# Designing a nanobody against a TetR/AcrR family protein

The target is a TetR/AcrR family transcriptional regulator from Hyphomicrobiales, or possibly one domain of it. The site is an acidic stretch of helix and the loop that follows it, and the binder is a 114-residue nanobody.

Target sequence: MARPRATDYDDKRAAILREAAVLFATRGFDRTSMSEIAQALGVSKALFYHYYRSKDALLFDIIRNHLLELVEAAEGADDAAQRPEARLHAVVVAIFECYRDADAQHKIQINHLGQLQPEQQGELKGFERRLVDVISGIVGAINPGLPRDFIRPVTMSIFGTLNWKYMWFRENGRVSHEDYAALVTRMFVAAIRAETAAVPARAAG

Starting nanobody: QVQLVESGGGLVQVGGSLRLSCVVSGSIFSDYAVGWYRQAPGKRREMVADIRRTGKKKYAGSVKGRFTISRDNAKKTSYLQMNNVKPEDTGVYYCRLWGGGTYWGQGTQVTVSS

The two are predicted to dock like this:
Amino acid sequence: MARPRATDYDDKRAAILREAAVLFATRGFDRTSMSEIAQALGVSKALFYHYYRSKDALLFDIIRNHLLELVEAAEGADDAAQRPEARLHAVVVAIFECYRDADAQHKIQINHLGQLQPEQQGELKGFERRLVDVISGIVGAINPGLPRDFIRPVTMSIFGTLNWKYMWFRENGRVSHEDYAALVTRMFVAAIRAETAAVPARAAG
Amino acid sequence: QVQLVESGGGLVQVGGSLRLSCVVSGSIFSDYAVGWYRQAPGKRREMVADIRRTGKKKYAGSVKGRFTISRDNAKKTSYLQMNNVKPEDTGVYYCRLWGGGTYWGQGTQVTVSS
């Protein structure tokens, strides 16, 4: 048997992650066994265990690869040579594209990241911090006068809006992914720009 | 220190071919996405093609079918094969690495003449 190329190995691993994520999201993590996943994939147990030794290892890699895809998409879409508003829009679009392609993986991240071992959680939170850094840099560029203490709350509000999409957004609804990305961008750009124009009630009293 | 060095640019006639190379040092190249961007005089830099750490490729519509991106992880090198070039392909071509921070090369000039 000819030895598979590195890309063939990565393709099979990606297929395993996708199928396992769907089974975990639809049947529940606790109710899905490694044997059931191997059977659903149509692969031998030996081949499957070559890739993953346990459900926990599989869970970790599902979330890890999802976060890596998000980081890659966000960093790739962001170009500091562009206007800050266009940078935010490009990043929001890129993140929504990842969500559309990875609904099961996103649900699993939201529901199960906290179940992982502390070291694993630490690694995954490192990827989340890289996502935060991309958007917080753009927030600061949209309004250089924004108080420094507000950069993080604004950034986290953006992520809250993006992360909540899976709970309510419908693919075949009246608003497309593209329309919603533009709307979210407009809402936050307007809010970010207005923040330093307001006179604090405390200072006015 | 991560460094990206582009080469292979120059003068090429309309309809001709050119191969650009980007050699990366100071990183684990296989952990990054790599891409090619270009900038014509007076215009903003635009994406031409990229290849993700997974091997997935993307192309700008204006070059699809004419350009091919590839990577050799052992040589830490990305290639952009430019075929059937057009005058609008003229510009400075930049290599970009991302997914663990963003890094840009210095650029290589491509000039398409009639």
């Amino acid at each position: 048997m000819a030895r598979p190329r590195a890309t063939d190995y990565d393709d099979k691993r990606a297929a395993i992650l996708r199928e396992a994520a769907v089974l975990f999201a639809t049947r529940g993590f606790d109710r899905t066994s490694m044997s059931e996943i191997a059977q659903a994939l149509g692969v031998s147990k030996a081949l499957f265990y070559h890739y993953y030794r346990s459900k926990d290892a599989l869970l970790f890699d599902i979330i890890r690869n999802h976060l890596l895809e998000l980081v890659e998409a966000a960093e790739g879409a962001d170009d500091a040579a562009q206007r800050p508003e266009a940078r935010l829009h490009a990043v929001v679009v890129a993140i929504f594209e990842c969500y559309r392609d990875a609904d099961a993986q996103h649900k699993i991240q939201i529901n199960h990241l906290g179940q992982l071992q502390p070291e694993q959680q630490g690694e995954l939170k490192g990827f989340e911090r890289r996502l935060v850094d991309v958007i917080s840099g753009i927030v600061g560029a949209i309004n250089p006068g924004l108080p420094r203490d507000f950069i993080r709350p604004v950034t986290m509000s953006i992520f809250g809006t993006l992360n909540w999409k899976y709970m309510w957004f419908r693919e075949n609804g009246r608003v497309s992914h593209e329309d919603y990305a533009a709307l979210v961008t407009r809402m936050f750009v307007a809010a970010i720009r207005a923040e330093t124009a307001a006179v604090p009630a405390r200072a006015a009293g | 220190q991560v460094q990206l060095v582009e080469s292979g640019g120059g003068l090429v006639q309309v309809g001709g071919s050119l191969r650009l190379s980007c050699v990366v040092s100071g990183s684990i190249f296989s952990d990054y996405a790599v891409g090619w961007y270009r900038q014509a005089p007076g215009k903003r830099r635009e994406m031409v093609a990229d290849i993700r750490r997974t091997g997935k490729k993307k192309y700008a519509g204006s070059v699809k079918g004419r350009f091919t991106i590839s990577r050799d992880n052992a040589k830490k090198t990305s290639y952009l094969q430019m075929n059937n070039v057009k005058p609008e392909d003229t510009g400075v071509y930049y290599c970009r690495l991302w997914g663990g921070g963003t890094y840009w090369g210095q650029g290589t000039q491509v000039t398409v003449s009639s």

Numbering runs sequentially along each chain and follows no antibody scheme. All structures and binding outcomes here are computed, not measured.

The target helix presents L68, E72, E75 and G76, mainly to the nanobody's three binding loops (CDRs), while target loop residues D79, A81 and Q82 meet its framework. Each design is built on and compared with the baseline, the best sequence so far.

## CDR1 and the CDR3 glycines

Design 1 combines Y32K and G100L. Binder Y32 has no steady contact, and G100 hydrogen-bonds through its backbone to target E75. The pair likely favors complex formation and enters the baseline. L100 keeps the bond and nestles against target L68, V71, F127 and R130, while K32 only grazes target E72. Added nonpolar contact may help, as may positive charge near an acidic surface.

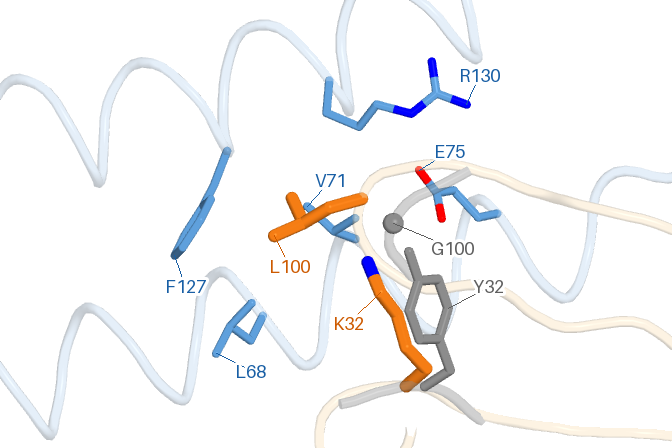
G100L and Y32K, with old side chains in gray, new ones in orange, and target L68, V71, E75, F127 and R130 in blue. These views use one predicted model apiece and draw its polar contacts as dashes; some don't hold up in repeat predictions, and the text doesn't count them.

Design 2 makes L100Y and G101S, replacing that packed leucine and a glycine whose backbone bonds to target E75. Consider this pair, which tends to improve predicted binding and is carried forward with K32. Y100 retains the bond to target E75 and rests on R130, while S101 has no lasting contact. Binder K58 gains a salt bridge to target E97, but three binder-to-target contacts go: the R53–E69 salt bridge, W98–E72 packing and the G99–E75 hydrogen bond. This exchange does not clearly explain the gain.

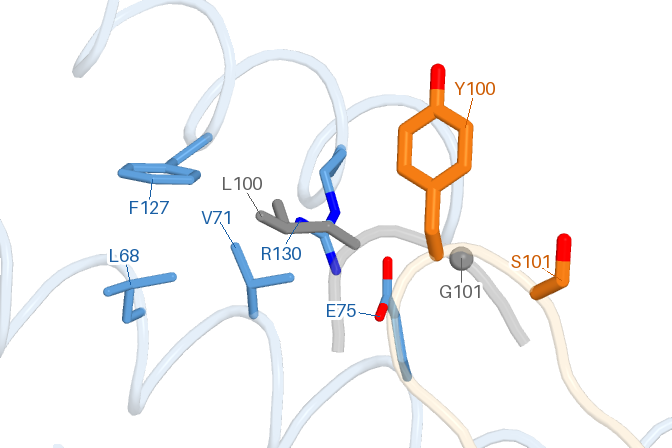
L100Y and G101S beside target L68, V71, E75, F127 and R130.

## The arginines along the helix

Design 3 makes R52G and R96I. Binder R52 lies against target E72, while R96 contacts target G76 and hydrogen-bonds to the backbone of E75, G76 and D78. Introducing both is predicted to lower binding sharply, and no reliable bound structure emerges. Arginine suits the free carbonyls at a helix end, to which an isoleucine side chain cannot bond, though removing R52 may also matter.

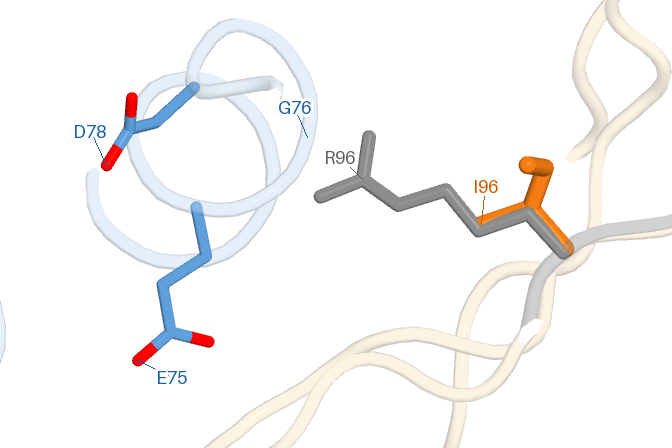
R96I laid onto the baseline's pose, with target E75, G76 and D78.

Design 4 pairs R53L with R96N. Besides the same R96 bonds, this involves binder R53, which touches target L68 and holds E72 by a salt bridge and a backbone hydrogen bond. The variant likely binds far more loosely than the baseline, and its placement is uncertain. Leucine cannot form the salt bridge, and asparagine is probably too short to replace R96.

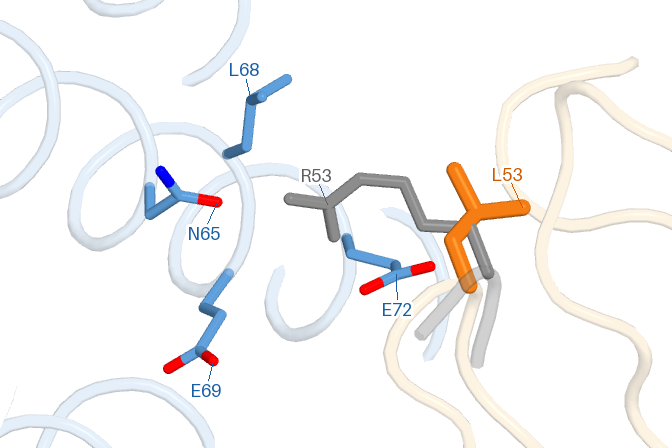
R53L laid onto the baseline's pose, with target N65, L68, E69 and E72.

Design 5 makes R96T and Y100E, changing the arginine at the helix end and the tyrosine against target R130. Predicted affinity is greatly reduced, with no dependable pose. Threonine presumably cannot span the arginine's bonds, and glutamate may be repelled by target E75.

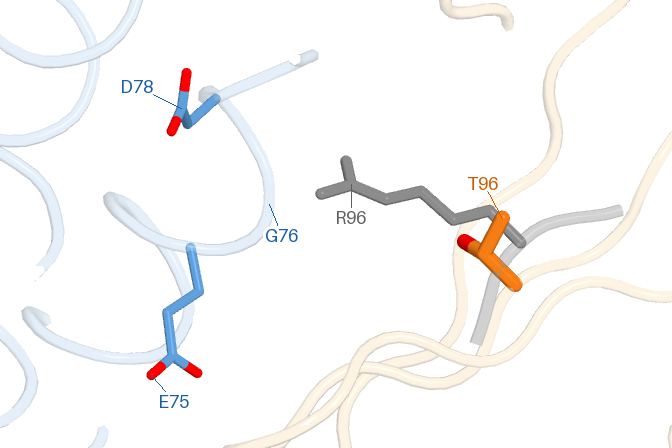
R96T beside target E75, G76 and D78.

## Around target E72, E75 and R130

Design 6 makes A33S and Y100G. Binder A33 sits against target E72, and Y100 against target R130. The pair likely leaves complex formation about unaffected, and the baseline stays. S33 just brushes target E72, binder R53 loses its backbone bond there, and G100 keeps the bond to target E75. The tyrosine ring thus seems dispensable in this setting, perhaps because that bond needs no side chain.

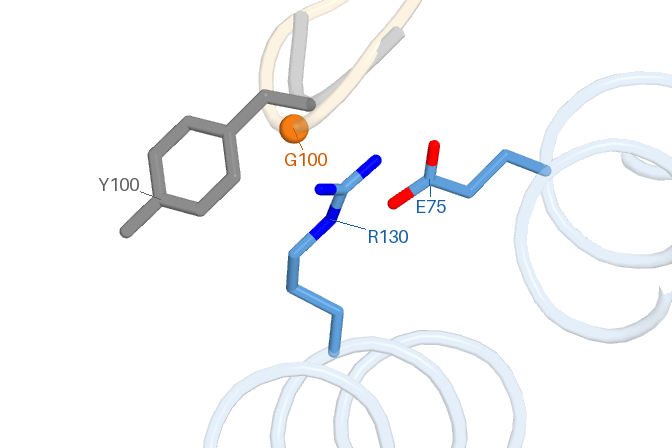
Y100G beside target E75 and R130.

Design 7 makes K56W and G99L. Binder K56 forms a salt bridge with target D101, and G99 lightly touches target E75 and R130. Consider these mutations, which tend to worsen modelled binding severely. No trustworthy pose results. Tryptophan gives up the charge pair, and leucine may crowd a turn suited to glycine.

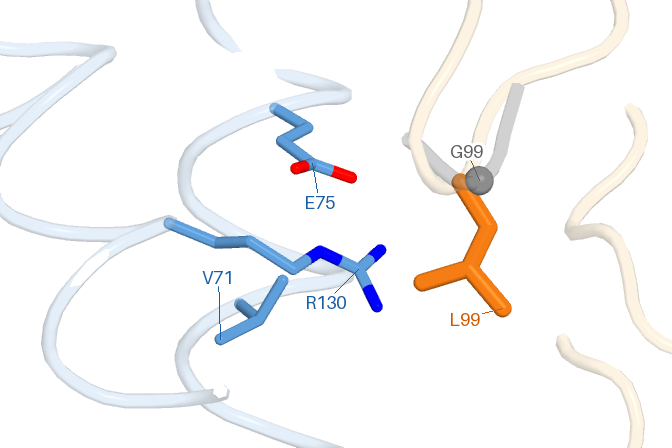
G99L laid onto the baseline's pose, with target V71, E75 and R130.

Design 8 makes R52Y and W98R. Binder R52 leans on target E72, while W98 bonds to that residue's backbone and covers target E75 and G76. Introducing the pair is expected to lower binding greatly, and the bound arrangement is unresolved. Glycine leaves a helix surface open to a flat ring, a fit arginine may not reproduce despite its favorable charge.

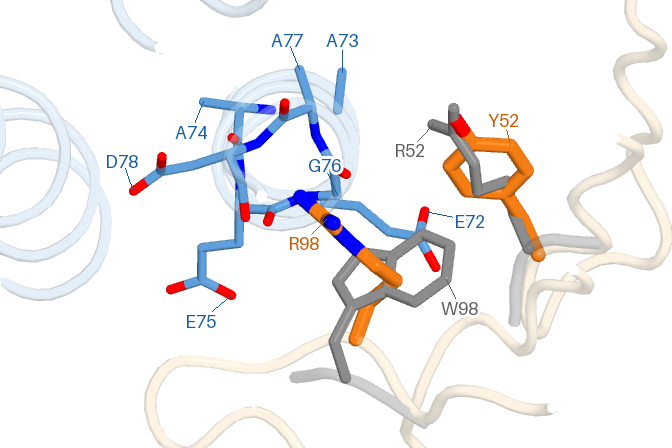
W98R and R52Y laid onto the baseline's pose, with target E72 through D78.

Design 9 makes R52T and R53K, replacing both arginines that meet target E72. This binder is likely much weaker than the baseline and cannot be placed with confidence. Lysine preserves the charge at 53, so that charge alone appears insufficient when R52 also goes.

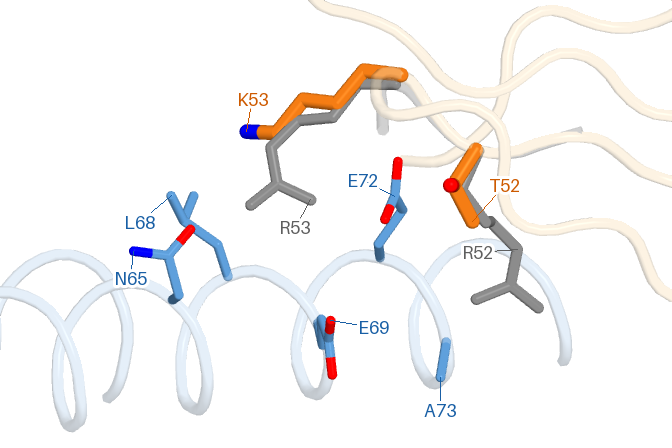
R53K and R52T laid onto the baseline's pose, with target N65, L68, E69, E72 and A73.

Design 10 makes A33Y and Y100D, at residues resting on target E72 and R130 respectively. Computed affinity falls steeply, leaving no credible pose. Tyrosine may be too large for alanine's space, and aspartate brings negative charge toward target E75.

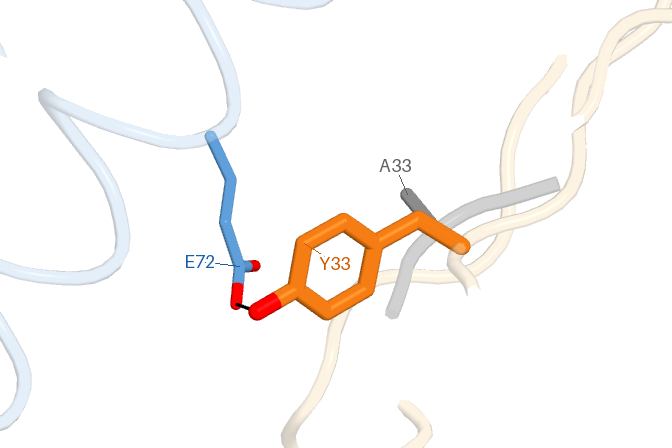
A33Y beside target E72.

Design 11 makes R52E and R53I, again at the arginines on target E72. The pair likely disfavors complex formation strongly. Its contacts cannot be assigned, but an acid beside target E72 and the loss of a salt bridge are both plausible costs.

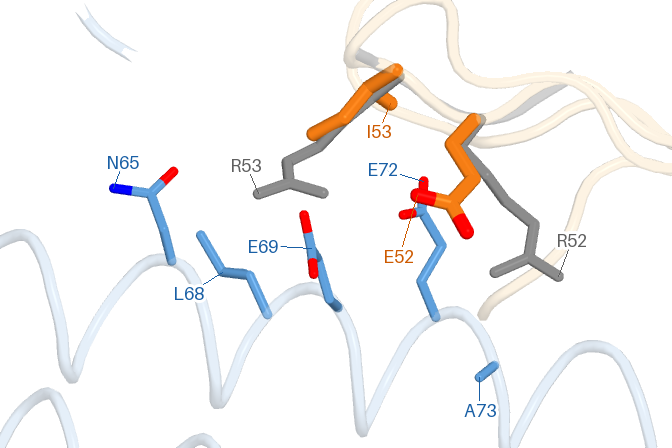
R53I and R52E laid onto the baseline's pose, with target N65, L68, E69, E72 and A73.

Design 12 makes A33R and W98N, replacing the methyl group on target E72 and the ring over target E75 and G76. Consider this combination, which tends to worsen predicted binding greatly. No clear pose emerges. Arginine may not fit at 33, and asparagine offers little of tryptophan's packing surface.

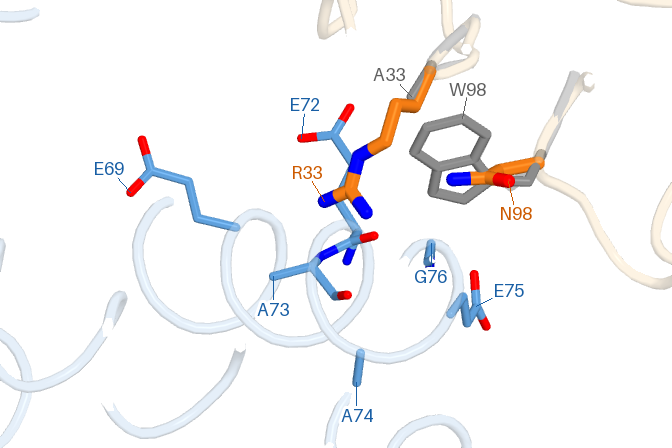
W98N and A33R laid onto the baseline's pose, with target E69 and E72 through G76.

Design 13 makes A33S and R53K. Both original residues touch target E72, and R53 also reaches target L68. Introducing them is predicted to lower binding sharply, with no settled pose. Because A33S is tolerated in design 6, suspicion falls on R53K: lysine lacks arginine's broad, flat hydrogen-bonding group. Neither mutation is tested alone, however.

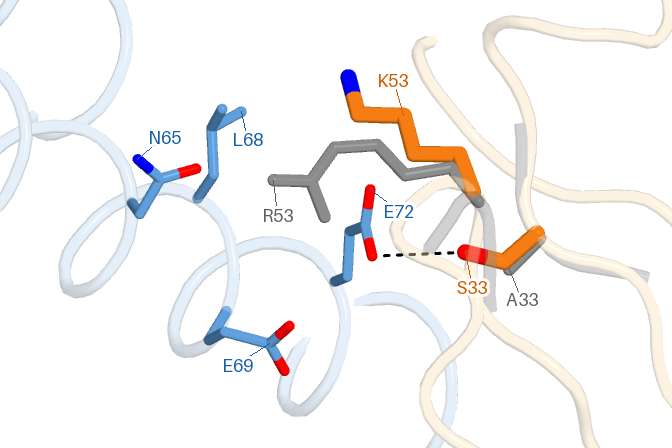
R53K and A33S beside target N65, L68, E69 and E72.

## Binder positions 52, 96 and 100

Design 14 makes R96F and Y100T. Binder R96 bonds to the target's helix end, and Y100 meets target E75 and R130. The variant is likely far looser than the baseline, and its position is undetermined. Phenylalanine's ring cannot donate arginine's hydrogen bonds, which may account for much of the loss.

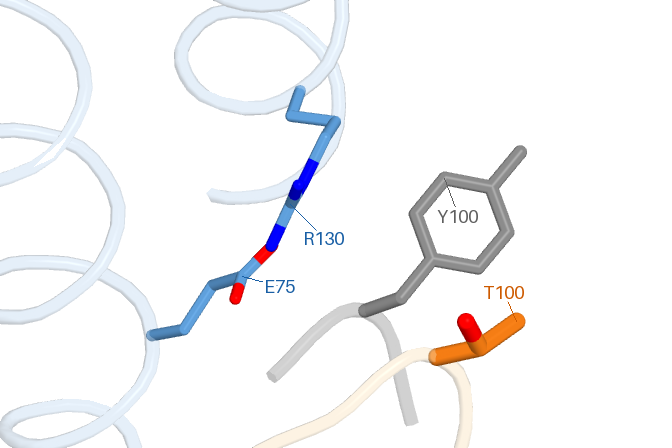
Y100T laid onto the baseline's pose, with target E75 and R130.

Design 15 makes R52N and Y100H, at side chains lying against target E72 and R130 respectively. Predicted affinity is greatly reduced. N52 only skims target E72, and H100 scarcely reaches target E75 and R130. Binder R53 also loses its backbone bond to target E72, and binder K58 its salt bridge to target E97. The shorter side chains may leave neighboring contacts poorly supported.

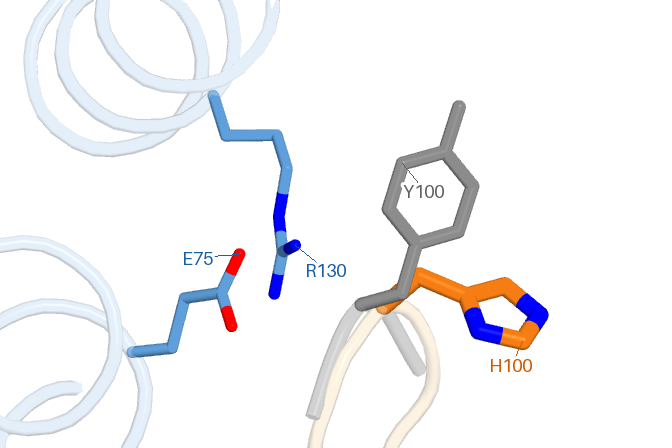
Y100H beside target E75 and R130.

Design 16 makes R52N and R96L, replacing the arginines at target E72 and the helix end. The pair likely disfavors complex formation strongly and yields no reliable structure. Losing two positive charges and the bonds to the target backbone is a reasonable explanation.

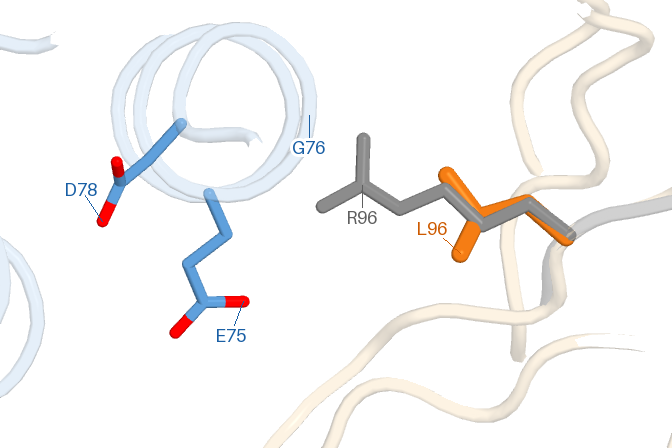
R96L laid onto the baseline's pose, with target E75, G76 and D78.

## The whole interface

Design 2 is the best overall, differing from the start by Y32K, G100Y and G101S. It is predicted to bind far better than the start, and its interface is modelled with confidence.

Final nanobody: QVQLVESGGGLVQVGGSLRLSCVVSGSIFSDKAVGWYRQAPGKRREMVADIRRTGKKKYAGSVKGRFTISRDNAKKTSYLQMNNVKPEDTGVYYCRLWGYSTYWGQGTQVTVSS

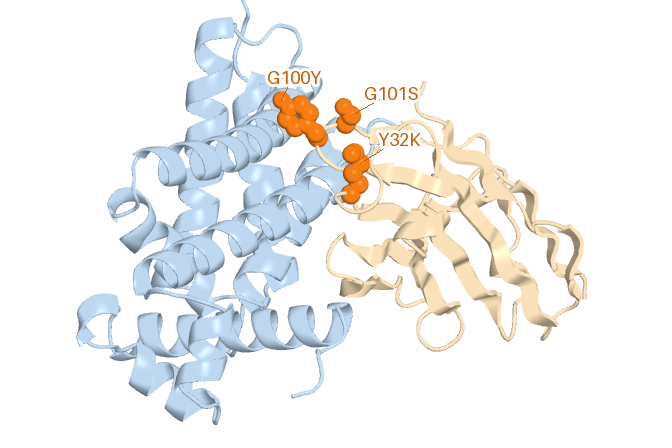
The final complex, with the target in pale blue, the binder in pale orange, and side chains that differ from the start as orange spheres.

The predictions favor a binder that grips the acidic helix with arginines and a flat aromatic ring: R96 bonding to the helix end, W98 covering target E75 and G76, and R52 and R53 meeting target E72. Every design that replaces one of these fares far worse, though paired mutations leave their individual shares uncertain. Around them, binder R45, K56 and K58 form salt bridges with target D79, D101 and E97 respectively.

The predicted gains come from combined changes at binder positions 32, 100 and 101, with lysine, tyrosine and serine in the best design. Leucine, tyrosine and glycine at 100 all keep the backbone bond to target E75, whereas designs carrying an acid, threonine or histidine there do poorly, each alongside another mutation. The predictions also favor keeping binder positions 33 and 99 small, and avoiding any replacement of the central arginines, even by lysine at 53.